# Mutating a nanobody against an RNA-binding S4 domain protein

The target is an RNA-binding S4 domain protein from the Terrabacteria group.

Target sequence: MSQNLDNSSNRSFIKLDQFLKWQGLVQTGGEAKLRIKAGEILVNGEVETRRGRKLVSGDIVTVANLAYKVELN

Starting nanobody, numbered sequentially along the chain: EVQLVESGGGLVQPGRSLTLSCAASGFTVSTYLMGWYRQAPGKQRELVAAITAGQAVAADSVKGRFTISRDNAKNSIYLQMNSLRPEDTALYYCARITSRRRGVDMVWGQGTQVTVSS

Structure prediction before any mutation:
Amino acid sequence: MSQNLDNSSNRSFIKLDQFLKWQGLVQTGGEAKLRIKAGEILVNGEVETRRGRKLVSGDIVTVANLAYKVELN
Amino acid sequence: EVQLVESGGGLVQPGRSLTLSCAASGFTVSTYLMGWYRQAPGKQRELVAAITAGQAVAADSVKGRFTISRDNAKNSIYLQMNSLRPEDTALYYCARITSRRRGVDMVWGQGTQVTVSS
């Protein structure tokens, strides 16, 4: 799992596009961007169109009719 | 016609439990992503829990206290709400969530009120 530990928020996070790749739901960042921008992804129950959305532990991502809870570390 | 009907809400004291029910018609719940949302006064509707064919998840705000489940024979989903707190007061909605090309399709119930107050 790709995590960013060097950020100003002092919390581990993964970007939404990276998360989709890590889960195996897309093969490339470009594919992730297209699906995110198309409004096919929910974060915490709301449509997210920013591929760089920072996800922290406890966030829930809905994609491809599945729901995933983000668990980092 | 696709419909979702919630029930089981009410007025309860903090620390007590409730079970919400959502009866579905016009489709089979076991083949869809289903969820419970809530909307407190003055706040945006938020996802509380979701269940798929394989797994159930709950928001961190209710983790360890609320559990979503499904009964395929009754074509229903449930939300077991334990250790209720005043901040859980909200209108609770059942939802069917469907990914589609260029968006997400939501089917909503009318909601059932949960009020947690001493």
């Amino acid at each position: 799992m790709s995590q960013n530990l060097d950020n100003s928020s002092n919390r581990s996070f993964i970007k939404l596009d990276q998360f989709l790749k890590w889960q195996g739901l897309v093969q490339t960042g470009g594919e992730a961007k297209l699906r995110i921008k198309a409004g096919e992804i929910l974060v915490n129950g709301e449509v997210e169109t920013r591929r760089g959305r920072k996800l922290v532990s406890g966030d829930i991502v809905t994609v491809a009719n599945l729901a995933y809870k983000v668990e980092l570390n | 016609e696709v419909q979702l009907v919630e029930s089981g809400g009410g007025l309860v004291q903090p620390g007590r439990s409730l079970t919400l029910s959502c009866a579905a018609s016009g489709f089979t719940v076991s083949t869809y992503l289903m969820g419970w949302y809530r909307q407190a006064p003055g706040k945006q509707r938020e996802l509380v829990a979701a269940i798929t064919a394989g797994q159930a998840v709950a928001a961190d705000s209710v983790k360890g206290r609320f559990t979503i489940s499904r009964d395929n024979a009754k074509n229903s989903i449930y939300l077991q709400m334990n250790s209720l707190r005043p901040e859980d007061t909200a209108l609770y909605y059942c939802a069917r969530i469907t990914s589609r090309r260029r968006g997400v399709d939501m089917v909503w119930g009318q909601g059932t009120q949960v009020t947690v107050s001493s």

Every structure and binding outcome here is computed, and none is measured.

## Step 1: Gly103Asn

What happens when Gly103, in the binder's CDR3 loop, becomes asparagine?

Gly103Asn is predicted to impair binding, so the starting design remains the parent sequence, the best so far. The glycine forms a backbone-to-backbone hydrogen bond with target Ala38, whereas the variant cannot be placed reliably on the target. The loop may need glycine's small size or backbone freedom here.

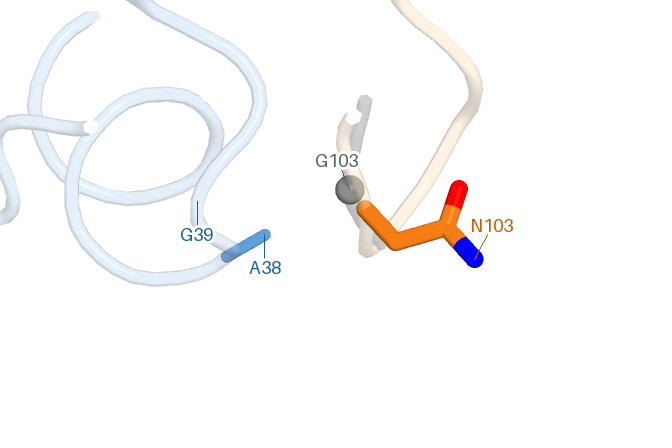
Gly103Asn near target Ala38 and Gly39, with the old residue in gray, the new one in orange and the target's residues in blue. Each close-up shows one of several predicted models, with close polar atoms joined by dashes; a bond that most other predictions lack is treated as absent in the text.

## Step 2: Ala58Gln

How does a longer, polar side chain fare at position 58 in CDR2?

Ala58Gln leaves predicted binding about the same and is not kept. Both residues hydrogen-bond to target Lys69 through their backbone, and the longer side chain adds no contact.

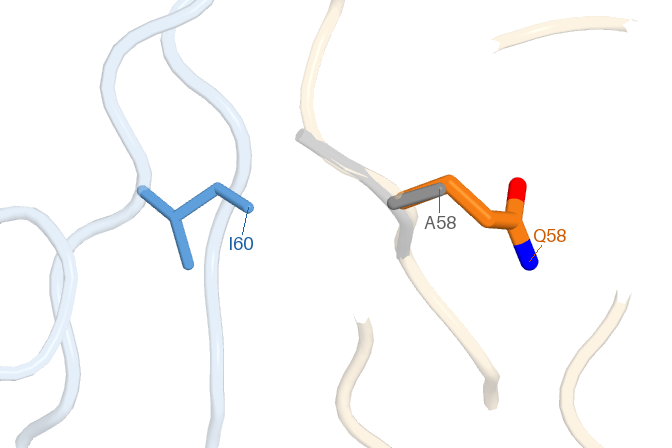
Ala58Gln beside target Ile60.

## Step 3: Thr52Lys

What does lysine do in place of Thr52, also in CDR2?

With Thr52Lys, predicted binding is much stronger, and this variant becomes the parent sequence. Threonine rests against target Leu66. Lysine keeps that contact and adds a hydrogen bond to the backbone of target Asn65, probably because its long carbon chain can lie along the leucine while its amino group reaches a carbonyl. Elsewhere, binder Leu33 trades target Thr62 for Ala67, and binder Ser99 settles against target Ala64 and Asn65.

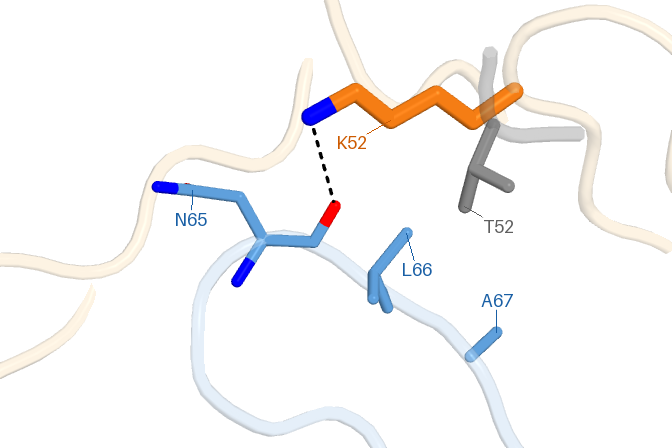
Thr52Lys with target Asn65, Leu66 and Ala67.

## Step 4: Ala58Tyr

What if position 58 carries an aromatic ring?

Ala58Tyr weakens predicted binding and is dropped. The backbone bond to target Lys69 persists and binder Val57 gains contact with target Ala67, but binder Lys52 loses its packing against target Leu66. The bulky ring may shift how CDR2 sits.

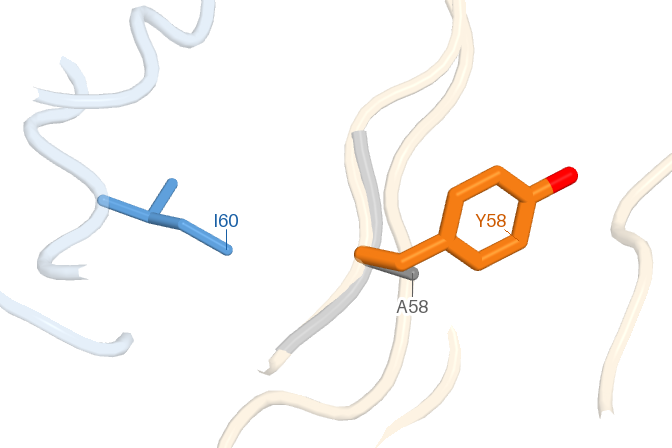
Ala58Tyr beside target Ile60.

## Step 5: Arg100Ile and Gly103Arg

How does CDR3 respond to isoleucine at 100 and arginine at 103?

Together, Arg100Ile and Gly103Arg are predicted to impair binding greatly, and the parent sequence stands. Before and after, position 100 only grazes target Glu40, as position 103 does target Ala38, Gly39 and Glu40. The losses appear at binder Ser99, which gives up its packing against target Ala64 and its hydrogen bonds to the backbone of Ala64 and Asn65. This suggests a reshaped loop, though either mutation could be responsible.

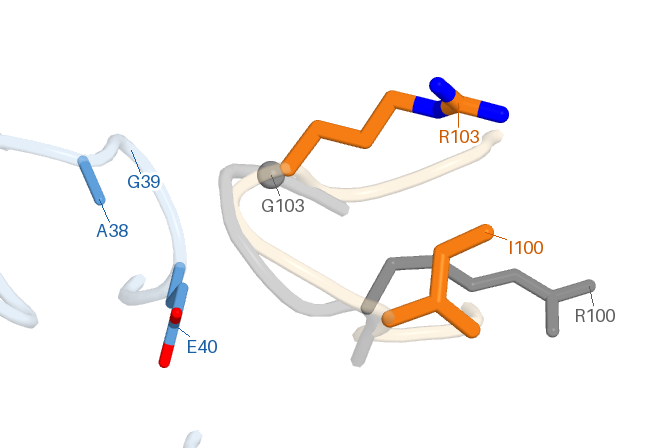
Gly103Arg and Arg100Ile with target Ala38, Gly39 and Glu40.

## Step 6: Lys52Ser and Met106Gln

What follows from serine at 52 combined with glutamine at 106 in CDR3?

Predicted binding is much weaker with Lys52Ser and Met106Gln, and neither is kept. The model finds no dependable arrangement for the complex. Met106 has no consistent target contact in the parent sequence, while Lys52 engages target Asn65 and Leu66, so losing the lysine is the likelier cause, although this pair cannot establish that.

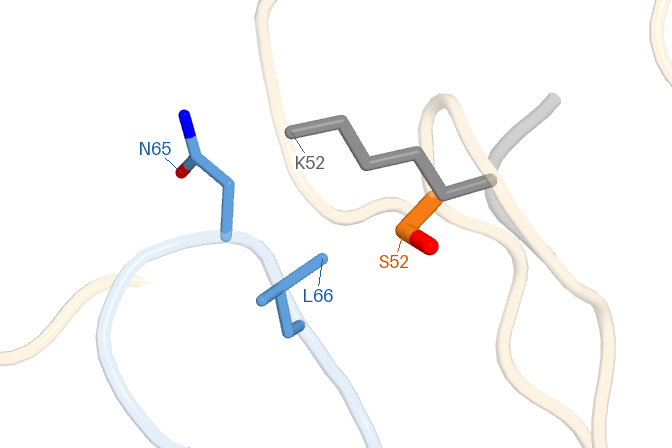
Lys52Ser with target Asn65 and Leu66.

## Step 7: Lys52Ser and Arg102Ala

And if the same serine is paired with alanine at 102 in CDR3?

Lys52Ser with Arg102Ala sharply weakens predicted binding and is set aside. Ala102 preserves the backbone hydrogen bond to target Glu40. Ser52 still meets target Leu66 but seems too short to bond to the backbone of Asn65. Binder Ser99 also loses its bond to that backbone and its contact with target Ala64, while binder Leu33 slips from target Ala67 back to Thr62. New contacts from binder Gln55 to target Ala67 and binder Asp60 to target Gly58 evidently do not compensate.

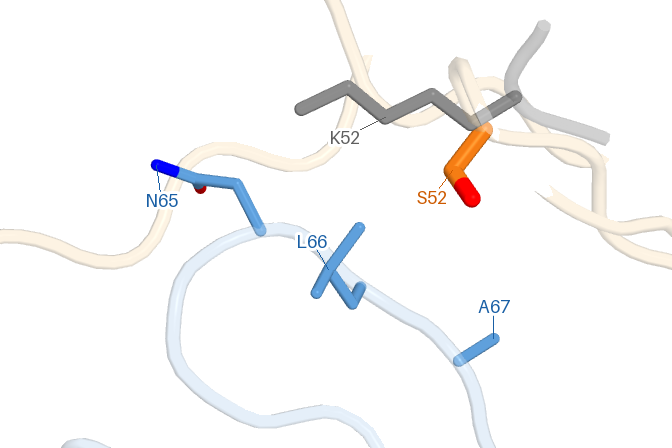
Lys52Ser with target Asn65, Leu66 and Ala67.

## Step 8: Leu33Ser

What is the effect of turning Leu33, in CDR1, into serine?

Leu33Ser is predicted to impair binding severely, so leucine stays. It lies against target Asn65, Leu66 and Ala67, and with serine the binder has no convincing placement. A small polar side chain probably cannot cover this partly nonpolar patch.

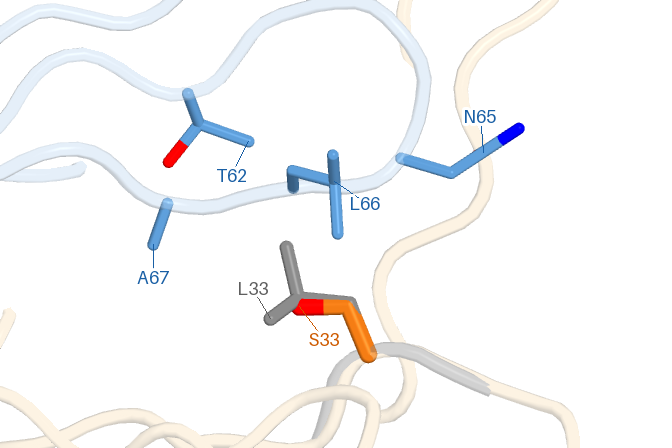
Leu33Ser, laid onto the earlier design's pose, with target Thr62, Asn65, Leu66 and Ala67.

## Step 9: Arg102Gly

What happens when position 102 has no side chain at all?

Arg102Gly is predicted to improve binding and joins Lys52 in the parent sequence. Glycine makes the same backbone hydrogen bond to target Glu40 as arginine, so the contacts do not explain the gain. One possibility is that glycine lets the loop turn with less strain.

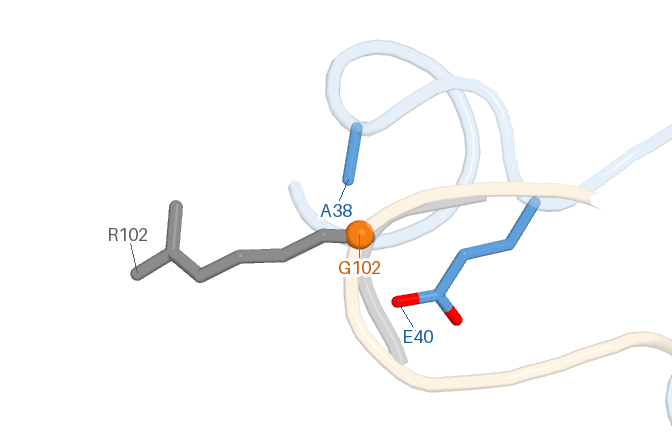
Arg102Gly near target Ala38 and Glu40.

## Step 10: Ala58Tyr and Arg100Thr

How does tyrosine at 58 fare alongside threonine at 100?

With Ala58Tyr and Arg100Thr, predicted binding is weaker, and both are discarded. Position 58 retains its backbone bond to target Lys69 and position 100 still only brushes target Glu40, leaving no visible cause. The result agrees with tyrosine's effect in step 4, but threonine may contribute too.

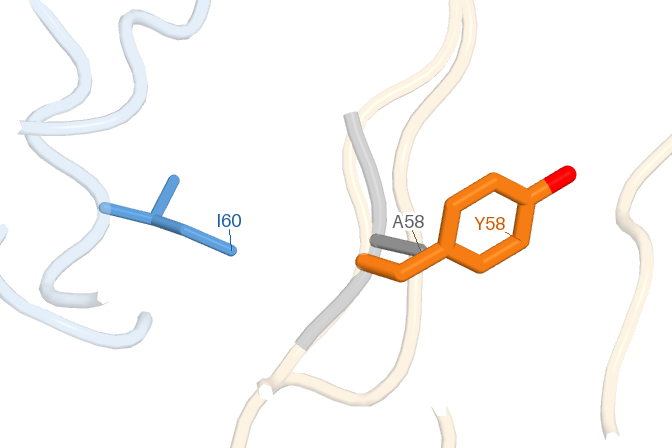
Ala58Tyr next to target Ile60.

## Step 11: Ala58Ser and Thr98Arg

What about serine at 58, with arginine at 98 in CDR3?

Ala58Ser and Thr98Arg make no clear difference to predicted binding, so the parent sequence is unchanged. The backbone bond from position 58 to target Lys69 holds, and arginine, like threonine, hardly reaches target Asn65. Neither side chain appears to do much at the interface.

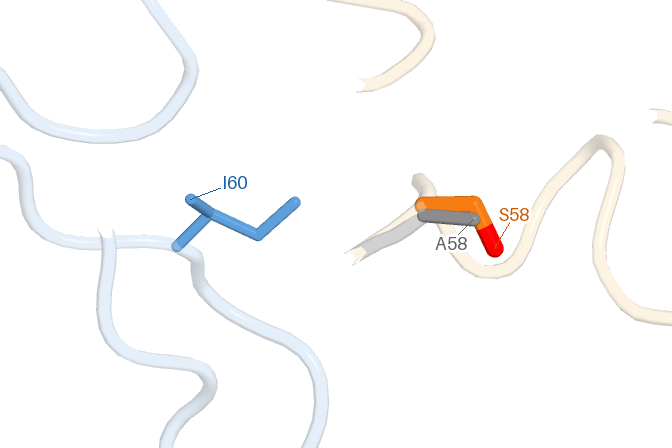
Ala58Ser beside target Ile60.

## Step 12: Val104Leu

What does one extra carbon do at position 104 in CDR3?

Val104Leu makes predicted binding much weaker and is rejected. Valine fits against target Glu40 and Leu42, whereas leucine keeps only Leu42. Binder Ser99 also switches its hydrogen bond from the backbone of target Asn65 to that of Glu40. Both side chains are hydrophobic, so shape is the likely issue: the shorter, beta-branched valine may keep the loop aligned.

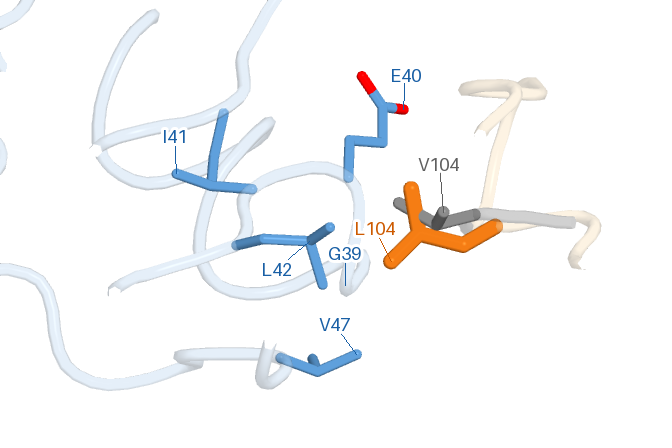
Val104Leu among target Gly39, Glu40, Ile41, Leu42 and Val47.

## Step 13: Lys52Ser and Gly102Arg

What results from serine at 52 when arginine returns to 102?

Lys52Ser and Gly102Arg cause a large drop in predicted binding and are not carried forward. Serine only skims target Asn65 and Leu66, without the lysine's hydrogen bond or packing, and binder Leu33 loses target Ala67. Position 102 keeps its bond to target Glu40, while binder Gly103 gains a backbone bond to target Ala38. Both mutations probably contribute, since the arginine also reverses step 9.

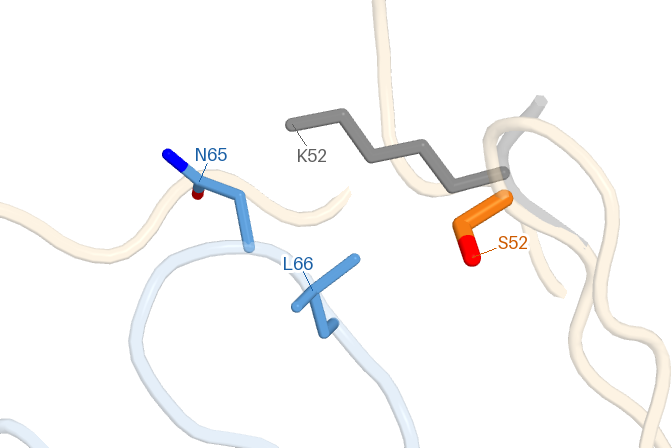
Lys52Ser near target Asn65 and Leu66.

## Step 14: Ile97Phe

How does phenylalanine compare with isoleucine at 97 in CDR3?

Predicted binding is weaker with Ile97Phe, so isoleucine remains. It makes only glancing contact with target Leu42, Thr62 and Asn65. The ring does press against Leu42 and Thr62, and binder Ser99 gains a hydrogen bond to target Asn65, but binder Lys52 loses its bond to that residue's backbone. Extra packing in one place seems to disturb a more useful contact in another.

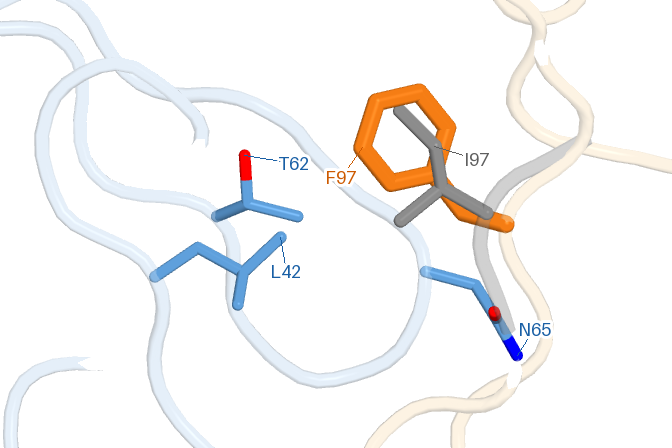
Ile97Phe with target Leu42, Thr62 and Asn65.

## Step 15: Val57Phe

What does the same ring do at position 57 in CDR2?

Val57Phe is predicted to impair binding greatly and is dropped. Valine makes a hydrophobic contact with target Ile60, while the variant yields no trustworthy model of the complex. There is probably too little room for a ring.

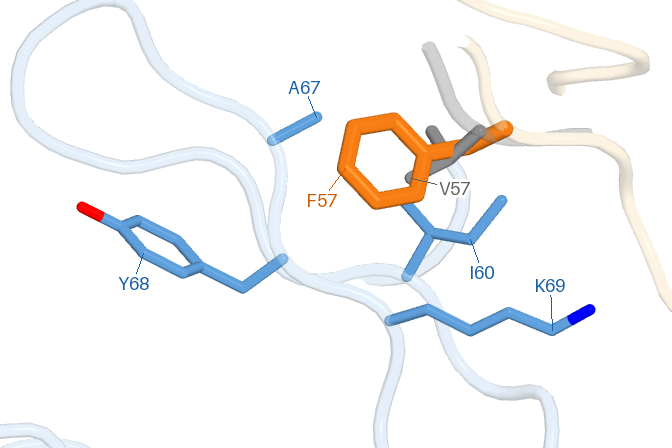
Val57Phe with target Ile60, Ala67, Tyr68 and Lys69.

## Step 16: Thr98Leu and Ser99Thr

What happens when CDR3 neighbors 98 and 99 become leucine and threonine?

Predicted binding is stronger with Thr98Leu and Ser99Thr, and both enter the parent sequence. Position 98 stays at the fringe of target Asn65. Thr99 preserves serine's hydrogen bonding with Asn65 and adds a side-chain bond to it, and it bonds to the backbone of target Ala64 where serine packs. Threonine's methyl group may help orient its hydroxyl. The contacts point to position 99, but neither mutation is tested alone.

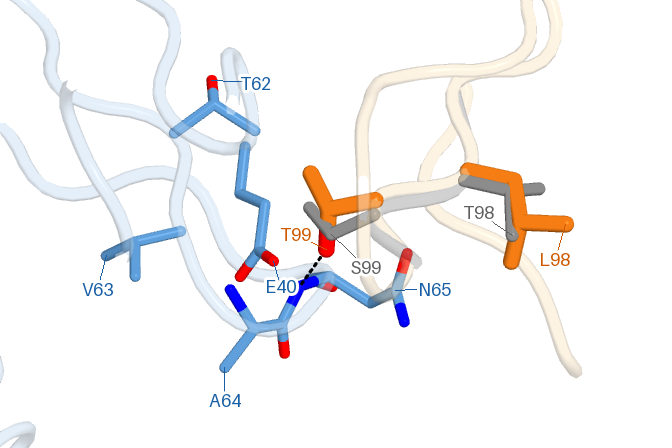
Ser99Thr and Thr98Leu with target Glu40, Thr62, Val63, Ala64 and Asn65.

## Step 17: Ile97Tyr and Gly103Ile

How do tyrosine at 97 and isoleucine at 103 act together?

Ile97Tyr and Gly103Ile leave predicted binding much weaker, and neither is adopted. In the parent sequence, Ile97 lightly touches target Leu42, Thr62 and Asn65, and Gly103 skirts target Ala38 through Glu40. The variant cannot be positioned with confidence. Added bulk at either site could be responsible, in line with steps 1 and 14.

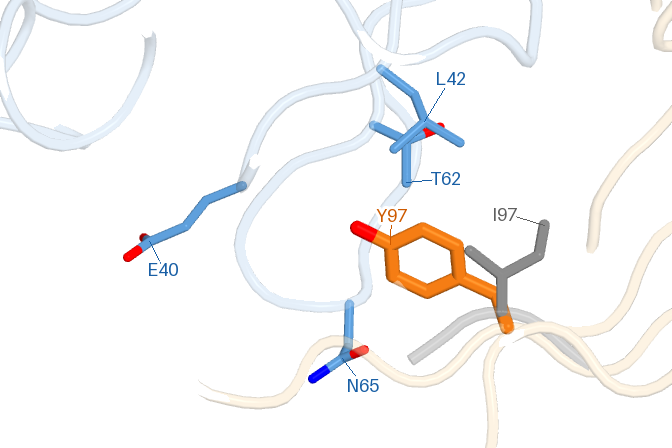
Ile97Tyr with target Glu40, Leu42, Thr62 and Asn65.

## What this target wants from a binder

The best design carries Thr52Lys, Thr98Leu, Ser99Thr and Arg102Gly. Its predicted binding is much stronger than the starting design's, and its interface is modelled with confidence.

Final sequence: EVQLVESGGGLVQPGRSLTLSCAASGFTVSTYLMGWYRQAPGKQRELVAAIKAGQAVAADSVKGRFTISRDNAKNSIYLQMNSLRPEDTALYYCARILTRRGGVDMVWGQGTQVTVSS

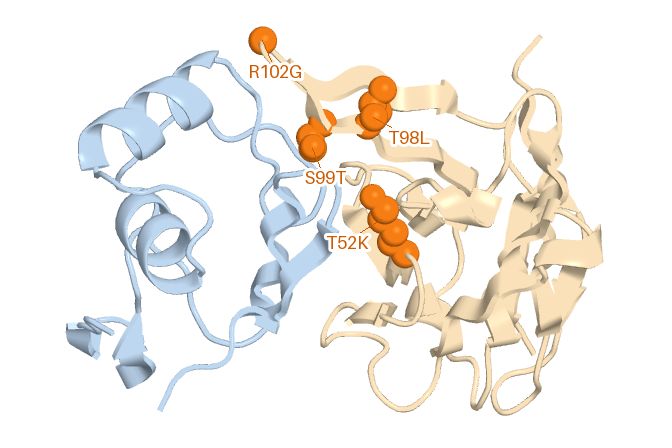
The final complex, with the target in pale blue, the binder in pale orange and side chains that differ from the start as orange spheres.

The predictions favor a binder that grips target Ala64 through Ala67 with all three CDRs. That calls for a long lysine at 52 to reach the backbone of target Asn65 while lying on Leu66, a hydrophobic leucine at 33, and a small hydroxyl-bearing residue at 99, best seen as threonine alongside Leu98.

They also favor compact valines at binder 57, against target Ile60 and Ala67, and at binder 104, against target Glu40 and Leu42. Glycine does best at 102 and 103, and alanine suffices at 58, which contacts the target through its backbone.

In the framework, binder Tyr37 hydrogen-bonds to target Gly45, and binder Leu47 covers target Asn44, Gly45 and Ile60. Binder Asp60 forms a salt bridge with target Lys69, despite the nearby like charge of binder Lys63. These positions are never varied, so their preferences remain untested.

The predictions argue against serine at 33, aromatic rings at 57, 58 or 97, and leucine at 104. Every variant with serine at 52 or a side chain at 103 also fares worse, although most carry a second mutation. Overall, they favor side chains that fit the available space and preserve the hydrogen bonds to the backbone of target Asn65.